The target is a DUF4258 domain-containing protein.

Target sequence: MIVESIRLRRKIKEKIETKHSITLIEIEKVLLENNPKFRKAKDCFIGMGLWKRHLTIFFNYNAKVKEAGIITAYPSSKWQIKLYKQMK

Starting antibody Fv (heavy chain H: and light chain L:, each numbered sequentially; residues without a prefix are the target's): VH: QVQLQESGPGLVKPSETLSLTCTVSGGSISSEYYNWGWIRQPPGKGLEWIGSIYYEDFTKYNPSLKSRVTISVDTSKNQFSLKMNSMTAADTAVYYCARERIQRNEYRVSRRSLGFQYWGQGTLVTVSS VL: QSALTQPPSVSGAPGQRVAISCTGSSANSGGSSSVHWYQQLPRTAPKLLIYGNDQRPSGVPDRFSGSQSGTSASLVITGLQPEDEADYFCQSYDYSLKARVFGTGTKVTVL

Nothing was tested at the bench, and all structures and binding effects described here are model predictions.

The first variant combined H:Phe58 to Tyr with H:Arg111 to Asp, and it ranked far worse than the starting design. H:Phe58 had rested against Lys29, Glu33 and Trp51, while H:Arg111 had hydrogen-bonded to the backbone of Val3, Glu4 and Leu32. The variant could not be placed reliably on the target, so its contacts are unknown. An aspartate beside Glu4 may be repelled, but the swaps were not separated.

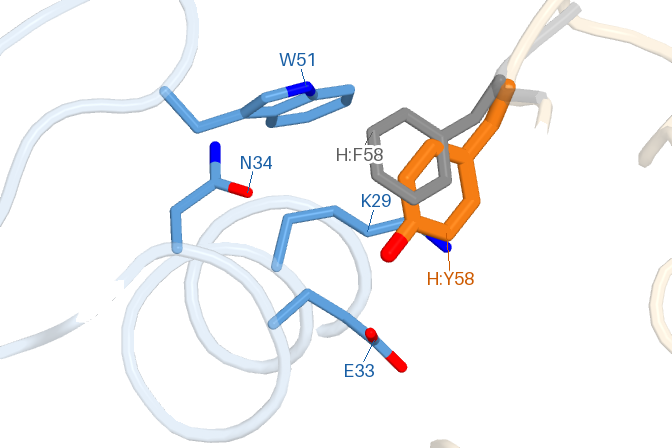
H:Phe58 to Tyr, overlaid on the earlier pose near Lys29, Glu33, Asn34 and Trp51, with the old side chain gray, the new one orange and target residues blue. The close-ups each come from a single predicted structure, whose polar contacts are dashed; the text follows the consensus of the predictions, so the two can differ.

With H:Arg108 to His and H:Ser113 to Thr, predicted binding was greatly improved, and this variant became the running best. The arginine had formed a salt bridge with Glu67 but lay against the similarly charged Arg7. Histidine kept the Arg7 contact and hydrogen-bonded to Glu67, plausibly relieving repulsion, and H:Tyr107 gained packing against Leu8. Neither residue at H:113 engaged the target steadily, although that swap may have contributed.

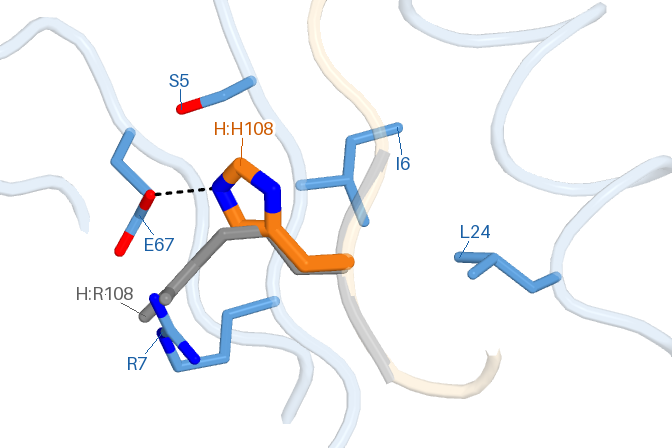
H:Arg108 to His, with Ser5, Ile6, Arg7, Leu24 and Glu67.

Swapping H:Gln103 to Arg and H:Asn105 to Thr improved the modelled interface, and both were carried forward. H:103 made no lasting target contact before or after, and H:105 only grazed Leu24 in either form. The contacts do not explain the gain.

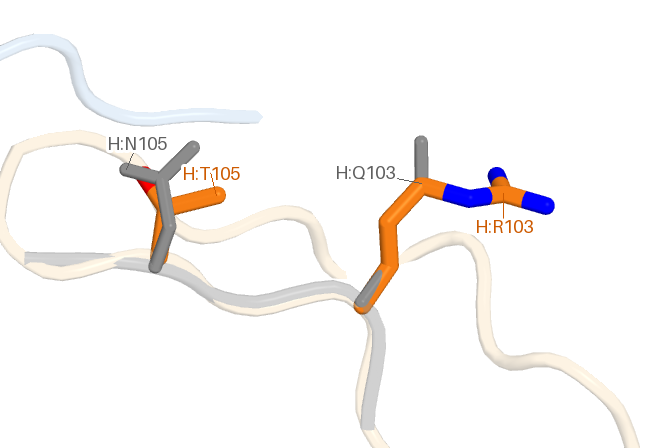
H:Gln103 to Arg and H:Asn105 to Thr, with no target residue near enough to draw.

H:Phe58 to Leu left predicted binding essentially unchanged and was not kept. Leucine still met Lys29, Glu33 and Trp51, though not Asn34, and H:Lys60 gained packing against Glu33. This patch apparently accepts a suitably shaped nonpolar side chain without a ring.

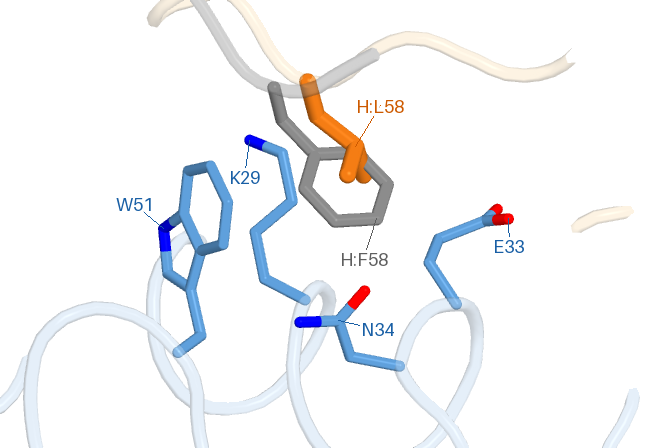
H:Phe58 to Leu, with Lys29, Glu33, Asn34 and Trp51.

The pair H:Tyr54 to Leu and H:Val109 to Ser was computed to be highly unfavorable. Leucine lost the tyrosine's contacts with Lys29 and Glu33. Serine kept the backbone hydrogen bond to Ile6 and the Leu24 contact, but exchanged valine's packing against Ile6 and Glu28 for a hydrogen bond to Glu28. Lost nonpolar contact at either site could be responsible, and new salt bridges from H:Asp57 to Lys52 and H:Lys60 to Glu33 did not compensate.

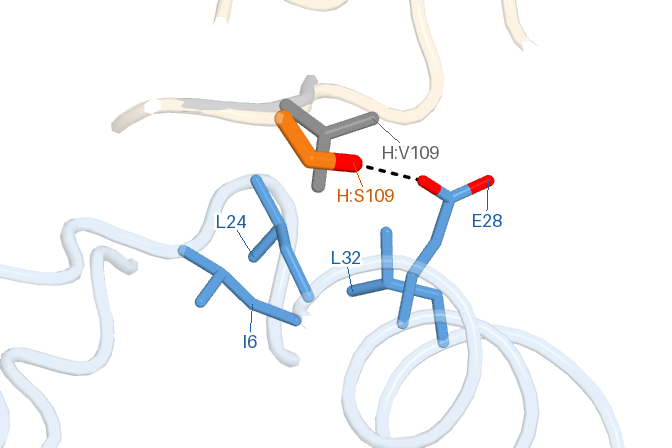
H:Val109 to Ser, with Ile6, Leu24, Glu28 and Leu32.

A variant carrying H:Glu56 to Tyr and H:His108 to Tyr ranked about level with the running best, which was retained. H:Tyr56 gave up a salt bridge with Lys52 and lay against Ile25 as well as Trp51. H:Tyr108 lost the Glu67 hydrogen bond but covered Ser5 and Arg7. Added packing may have offset the lost polar contacts.

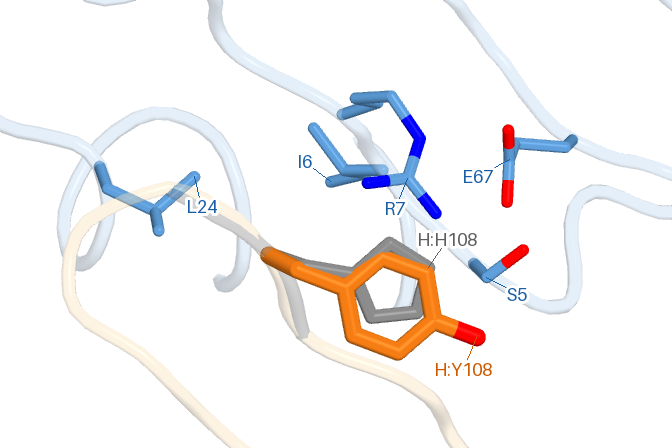
H:His108 to Tyr, with Ser5, Ile6, Arg7, Leu24 and Glu67.

Predicted binding was reduced by H:Tyr54 to Val together with H:Tyr107 to Ser. Valine only brushed Lys29 and no longer reached Glu33. Serine preserved the backbone hydrogen bond to Leu8 but lost the ring's contacts with Leu8, Arg10 and Lys13, and H:Glu106 lost its salt bridge to Lys13. Rings can lie along the aliphatic stems of lysine and arginine, so removing either may have been costly.

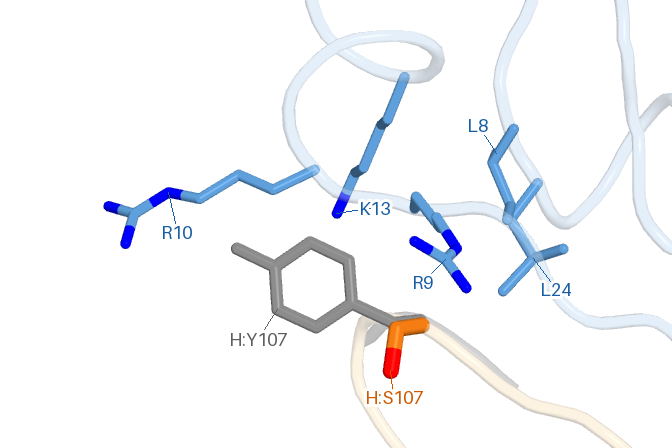
H:Tyr107 to Ser, with Leu8, Arg9, Arg10, Lys13 and Leu24.

The single swap H:Arg112 to His gave an expected stronger binder and the new running best. A salt bridge with Glu4 was replaced by a hydrogen bond and packing against the same residue, while H:Tyr107 gained a hydrogen bond to Arg10. Close fit to Glu4 seems to have mattered more here than an opposite charge.

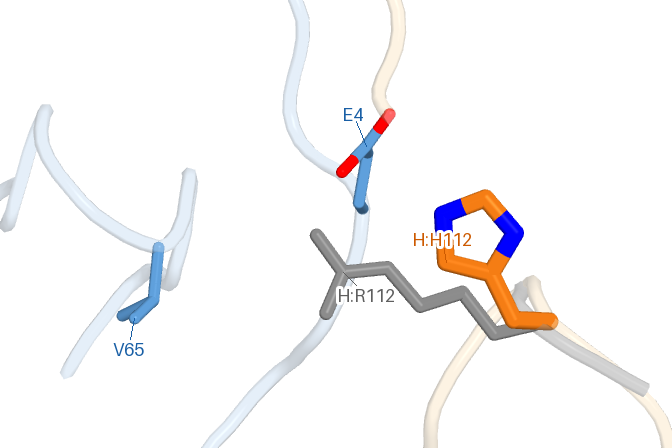
H:Arg112 to His, with Glu4 and Val65.

After H:Tyr54 to Asn and H:Arg104 to Leu, the modelled interface deteriorated sharply. Asparagine only skimmed Lys29 and Trp51. Leucine reached Leu24 and Ile25 and removed a positive charge near Lys29, but forfeited the salt bridge with Glu28. H:Glu32 and H:Tyr55 also lost their contacts with Ile25. The missing ring, the missing salt bridge or both could account for the decline.

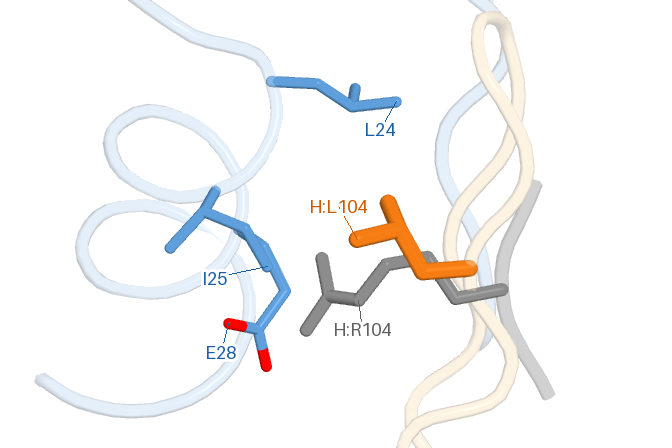
H:Arg104 to Leu, with Leu24, Ile25 and Glu28.

Combining H:Tyr54 to His with H:Val109 to Trp was computed to be strongly unfavorable. No dependable binding arrangement emerged, leaving the new contacts unknown. Tryptophan is probably too large for the space valine occupied among Ile6, Leu24 and Glu28, although the histidine may share the responsibility.

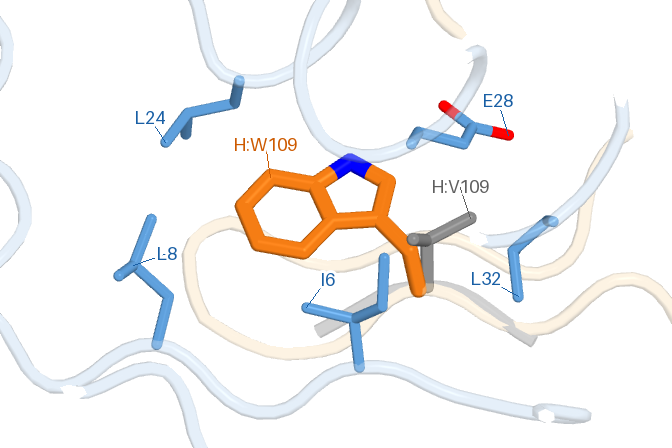
H:Val109 to Trp, with Ile6, Leu8, Leu24, Glu28 and Leu32.

H:Ser110 to Asn with L:Ser32 to Tyr ranked much worse. H:Ser110 had lightly touched Glu4, Ser5 and Leu32, whereas asparagine settled against Ser5. L:Ser32 had hydrogen-bonded to Glu4 through both backbone and side chain, and tyrosine held no stable contact. Losing this polar anchor is a plausible cause, though the H:Tyr54 contact with Glu33 and the L:Lys98 bond to Asn35 also disappeared.

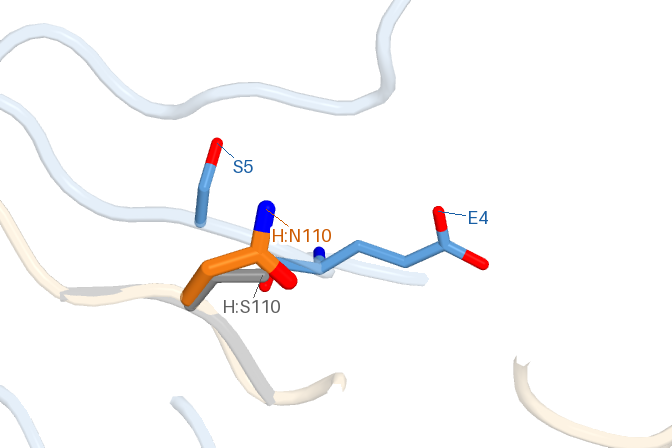
H:Ser110 to Asn, with Glu4 and Ser5.

On its own, H:Val109 to Ile reduced predicted binding. Isoleucine kept the backbone bond to Ile6 and the packing against Ile6, Leu24 and Glu28, and additionally reached Leu32. Since no contact was lost, the result suggests a snug site in which even one extra methylene group causes crowding.

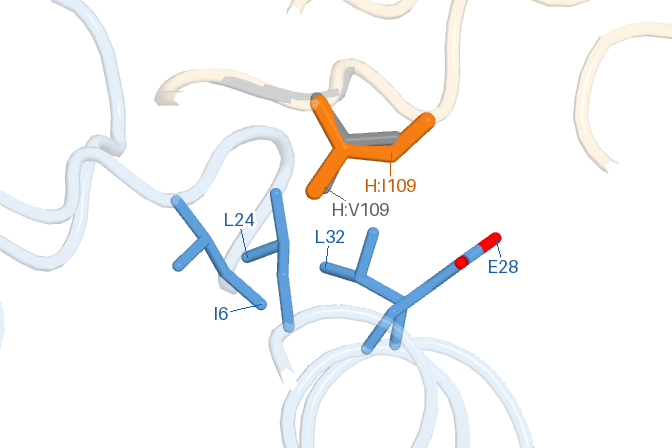
H:Val109 to Ile, with Ile6, Leu24, Glu28 and Leu32.

The variant with H:Tyr107 to Asp was expected to be a weaker binder. Aspartate kept the backbone bond to Leu8 and formed a salt bridge with Arg7, but lost the packing against Leu8, Arg10 and Lys13 and the hydrogen bond to Arg10. The salt bridge from H:Glu106 to Lys13 was also lost. Although this surface is basic, a complementary charge apparently could not replace the ring.

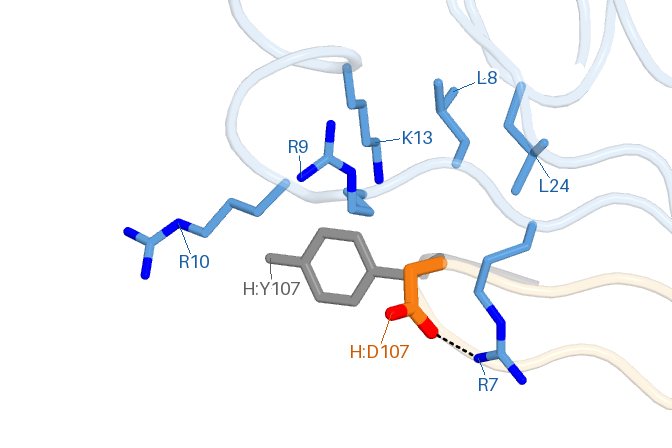
H:Tyr107 to Asp, with Arg7, Leu8, Arg9, Arg10, Lys13 and Leu24.

Introducing H:Phe58 to Gln and L:Ser32 to Ile made the modelled interface deteriorate markedly. Glutamine stayed against Trp51 and hydrogen-bonded to Lys29 and Asn34, but no longer packed against those two residues or Glu33. Isoleucine, which has no hydroxyl, lost the serine's bonds to Glu4. A polar group in a packing site and a nonpolar group in a hydrogen-bonding site may each have contributed.

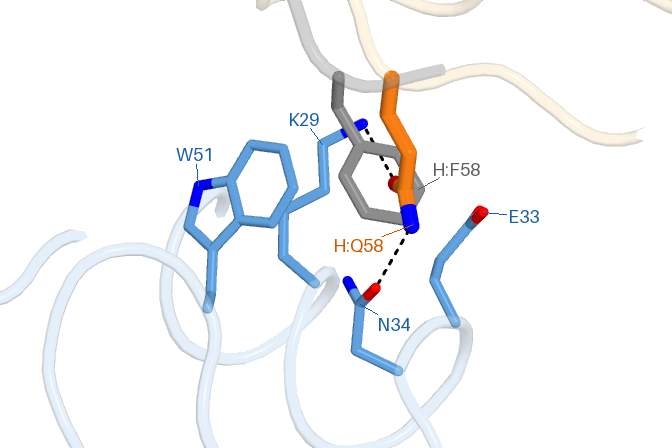
H:Phe58 to Gln, with Lys29, Glu33, Asn34 and Trp51.

For H:Tyr54 to Phe, predicted binding was about the same, and tyrosine was retained. Phenylalanine touched Lys29 and Glu33 more lightly, and H:Tyr107 lost its hydrogen bond to Arg10. The hydroxyl at H:54 thus appears dispensable. A six-membered ring may matter more, although leucine, valine, asparagine and histidine were each tried only alongside another swap.

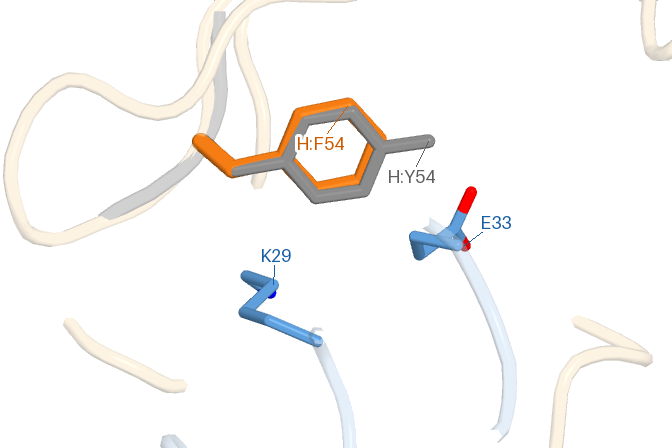
H:Tyr54 to Phe, with Lys29 and Glu33.

The adjacent swaps L:Gly31 to Ser and L:Ser32 to Gly were computed to be unfavorable. L:Gly31 had lain at the margin of Ile2, Glu4 and Lys66, and L:Ser32 had bonded to Glu4. Neither replacement kept a steady contact. Moving the hydroxyl one position along the loop did not preserve the interaction, suggesting that its placement matters.

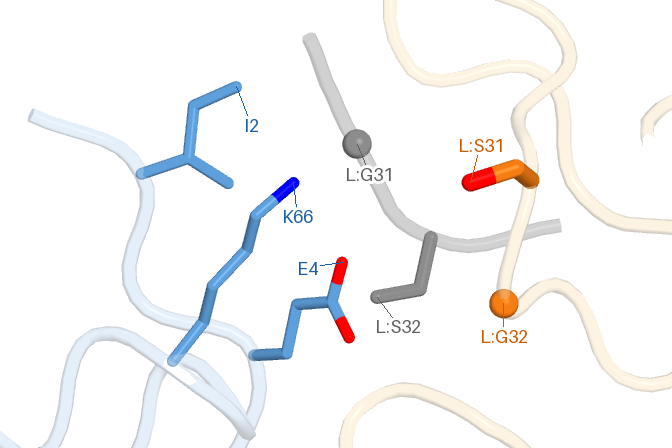
L:Gly31 to Ser and L:Ser32 to Gly, with Ile2, Glu4 and Lys66.

With H:Glu56 to Gly and H:Tyr107 to His, the design ranked roughly as before, and neither swap was kept. Glycine lost the Lys52 salt bridge and made only faint contact with Trp51 and Lys52. Histidine kept the backbone pairing with Leu8, added a hydrogen bond to that backbone and still lay against Arg10. Unless the effects cancelled, the salt bridge contributes little and a smaller ring suffices at H:107.

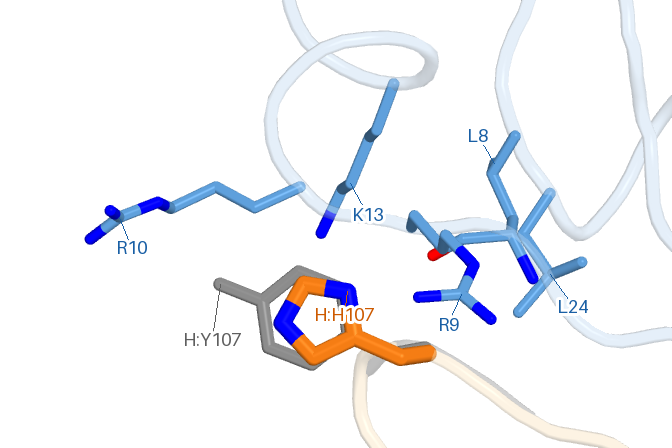
H:Tyr107 to His, with Leu8, Arg9, Arg10, Lys13 and Leu24.

H:Phe58 to Ile paired with H:Ser110 to Ala greatly reduced predicted binding. Isoleucine reached only Lys29, losing Glu33, Asn34 and Trp51, while alanine made the same slight contacts as serine. H:Tyr54 also lost Lys29, and L:Ser32 lost a hydrogen bond to Glu4. Because leucine was tolerated at H:58, isoleucine's branching near the backbone may suit the patch poorly, but an effect of the alanine cannot be excluded.

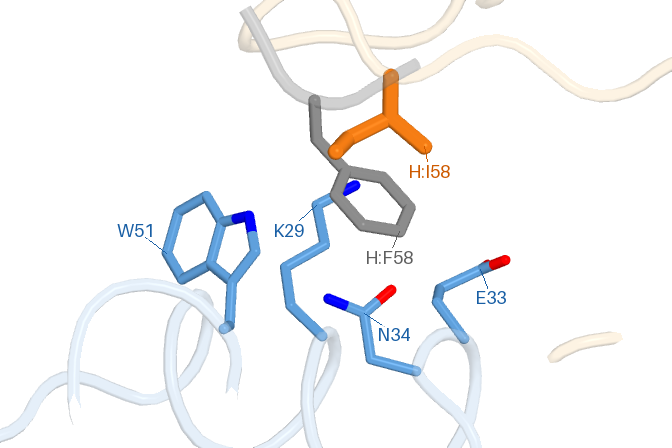
H:Phe58 to Ile, with Lys29, Glu33, Asn34 and Trp51.

The best design overall carried H:Gln103 to Arg, H:Asn105 to Thr, H:Arg108 to His, H:Arg112 to His and H:Ser113 to Thr, all in CDR-H3. It ranked far better than the start, and its interface was modelled with confidence.

Final design: VH: QVQLQESGPGLVKPSETLSLTCTVSGGSISSEYYNWGWIRQPPGKGLEWIGSIYYEDFTKYNPSLKSRVTISVDTSKNQFSLKMNSMTAADTAVYYCARERIRRTEYHVSRHTLGFQYWGQGTLVTVSS VL: QSALTQPPSVSGAPGQRVAISCTGSSANSGGSSSVHWYQQLPRTAPKLLIYGNDQRPSGVPDRFSGSQSGTSASLVITGLQPEDEADYFCQSYDYSLKARVFGTGTKVTVL

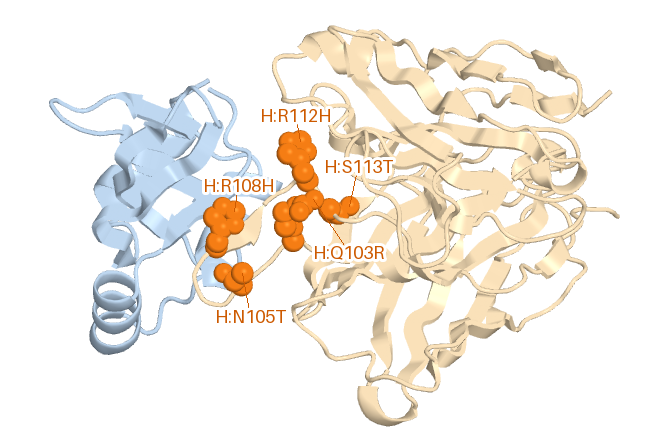
The final complex, with the target pale blue, the binder pale orange and side chains that differ from the start as orange spheres.

The predictions favor a CDR-H3 that pairs like a strand with the target, with backbone hydrogen bonds from H:107, H:109 and H:111 to Leu8, Ile6 and Glu4. Along it, they favor a tyrosine or histidine ring at H:107 against Arg10, an uncharged ring at H:108 beside Arg7, and valine at H:109 between Ile6, Leu24 and Glu28. Around Glu4, the preferred set is H:Arg111, H:His112, L:Ser32 and L:Tyr95, all of which hydrogen-bond to it.

On the neighboring helix, the models favor tyrosine or phenylalanine at H:54 against Lys29 and Glu33, phenylalanine or leucine at H:58 reaching Trp51, and probably H:Arg104 opposite Glu28. H:56 appears permissive. They disfavor enlarging H:109 and replacing the H:107 ring with a short acid. On the less certain evidence of paired swaps, they also disfavor serine at H:107 or H:109, the loss of L:Ser32, an acid at H:111, a positive charge next to Arg7, and small or aliphatic residues at H:54. In these predictions, a new salt bridge or an extra contact did not by itself make a better binder, and close fit appeared to count for more.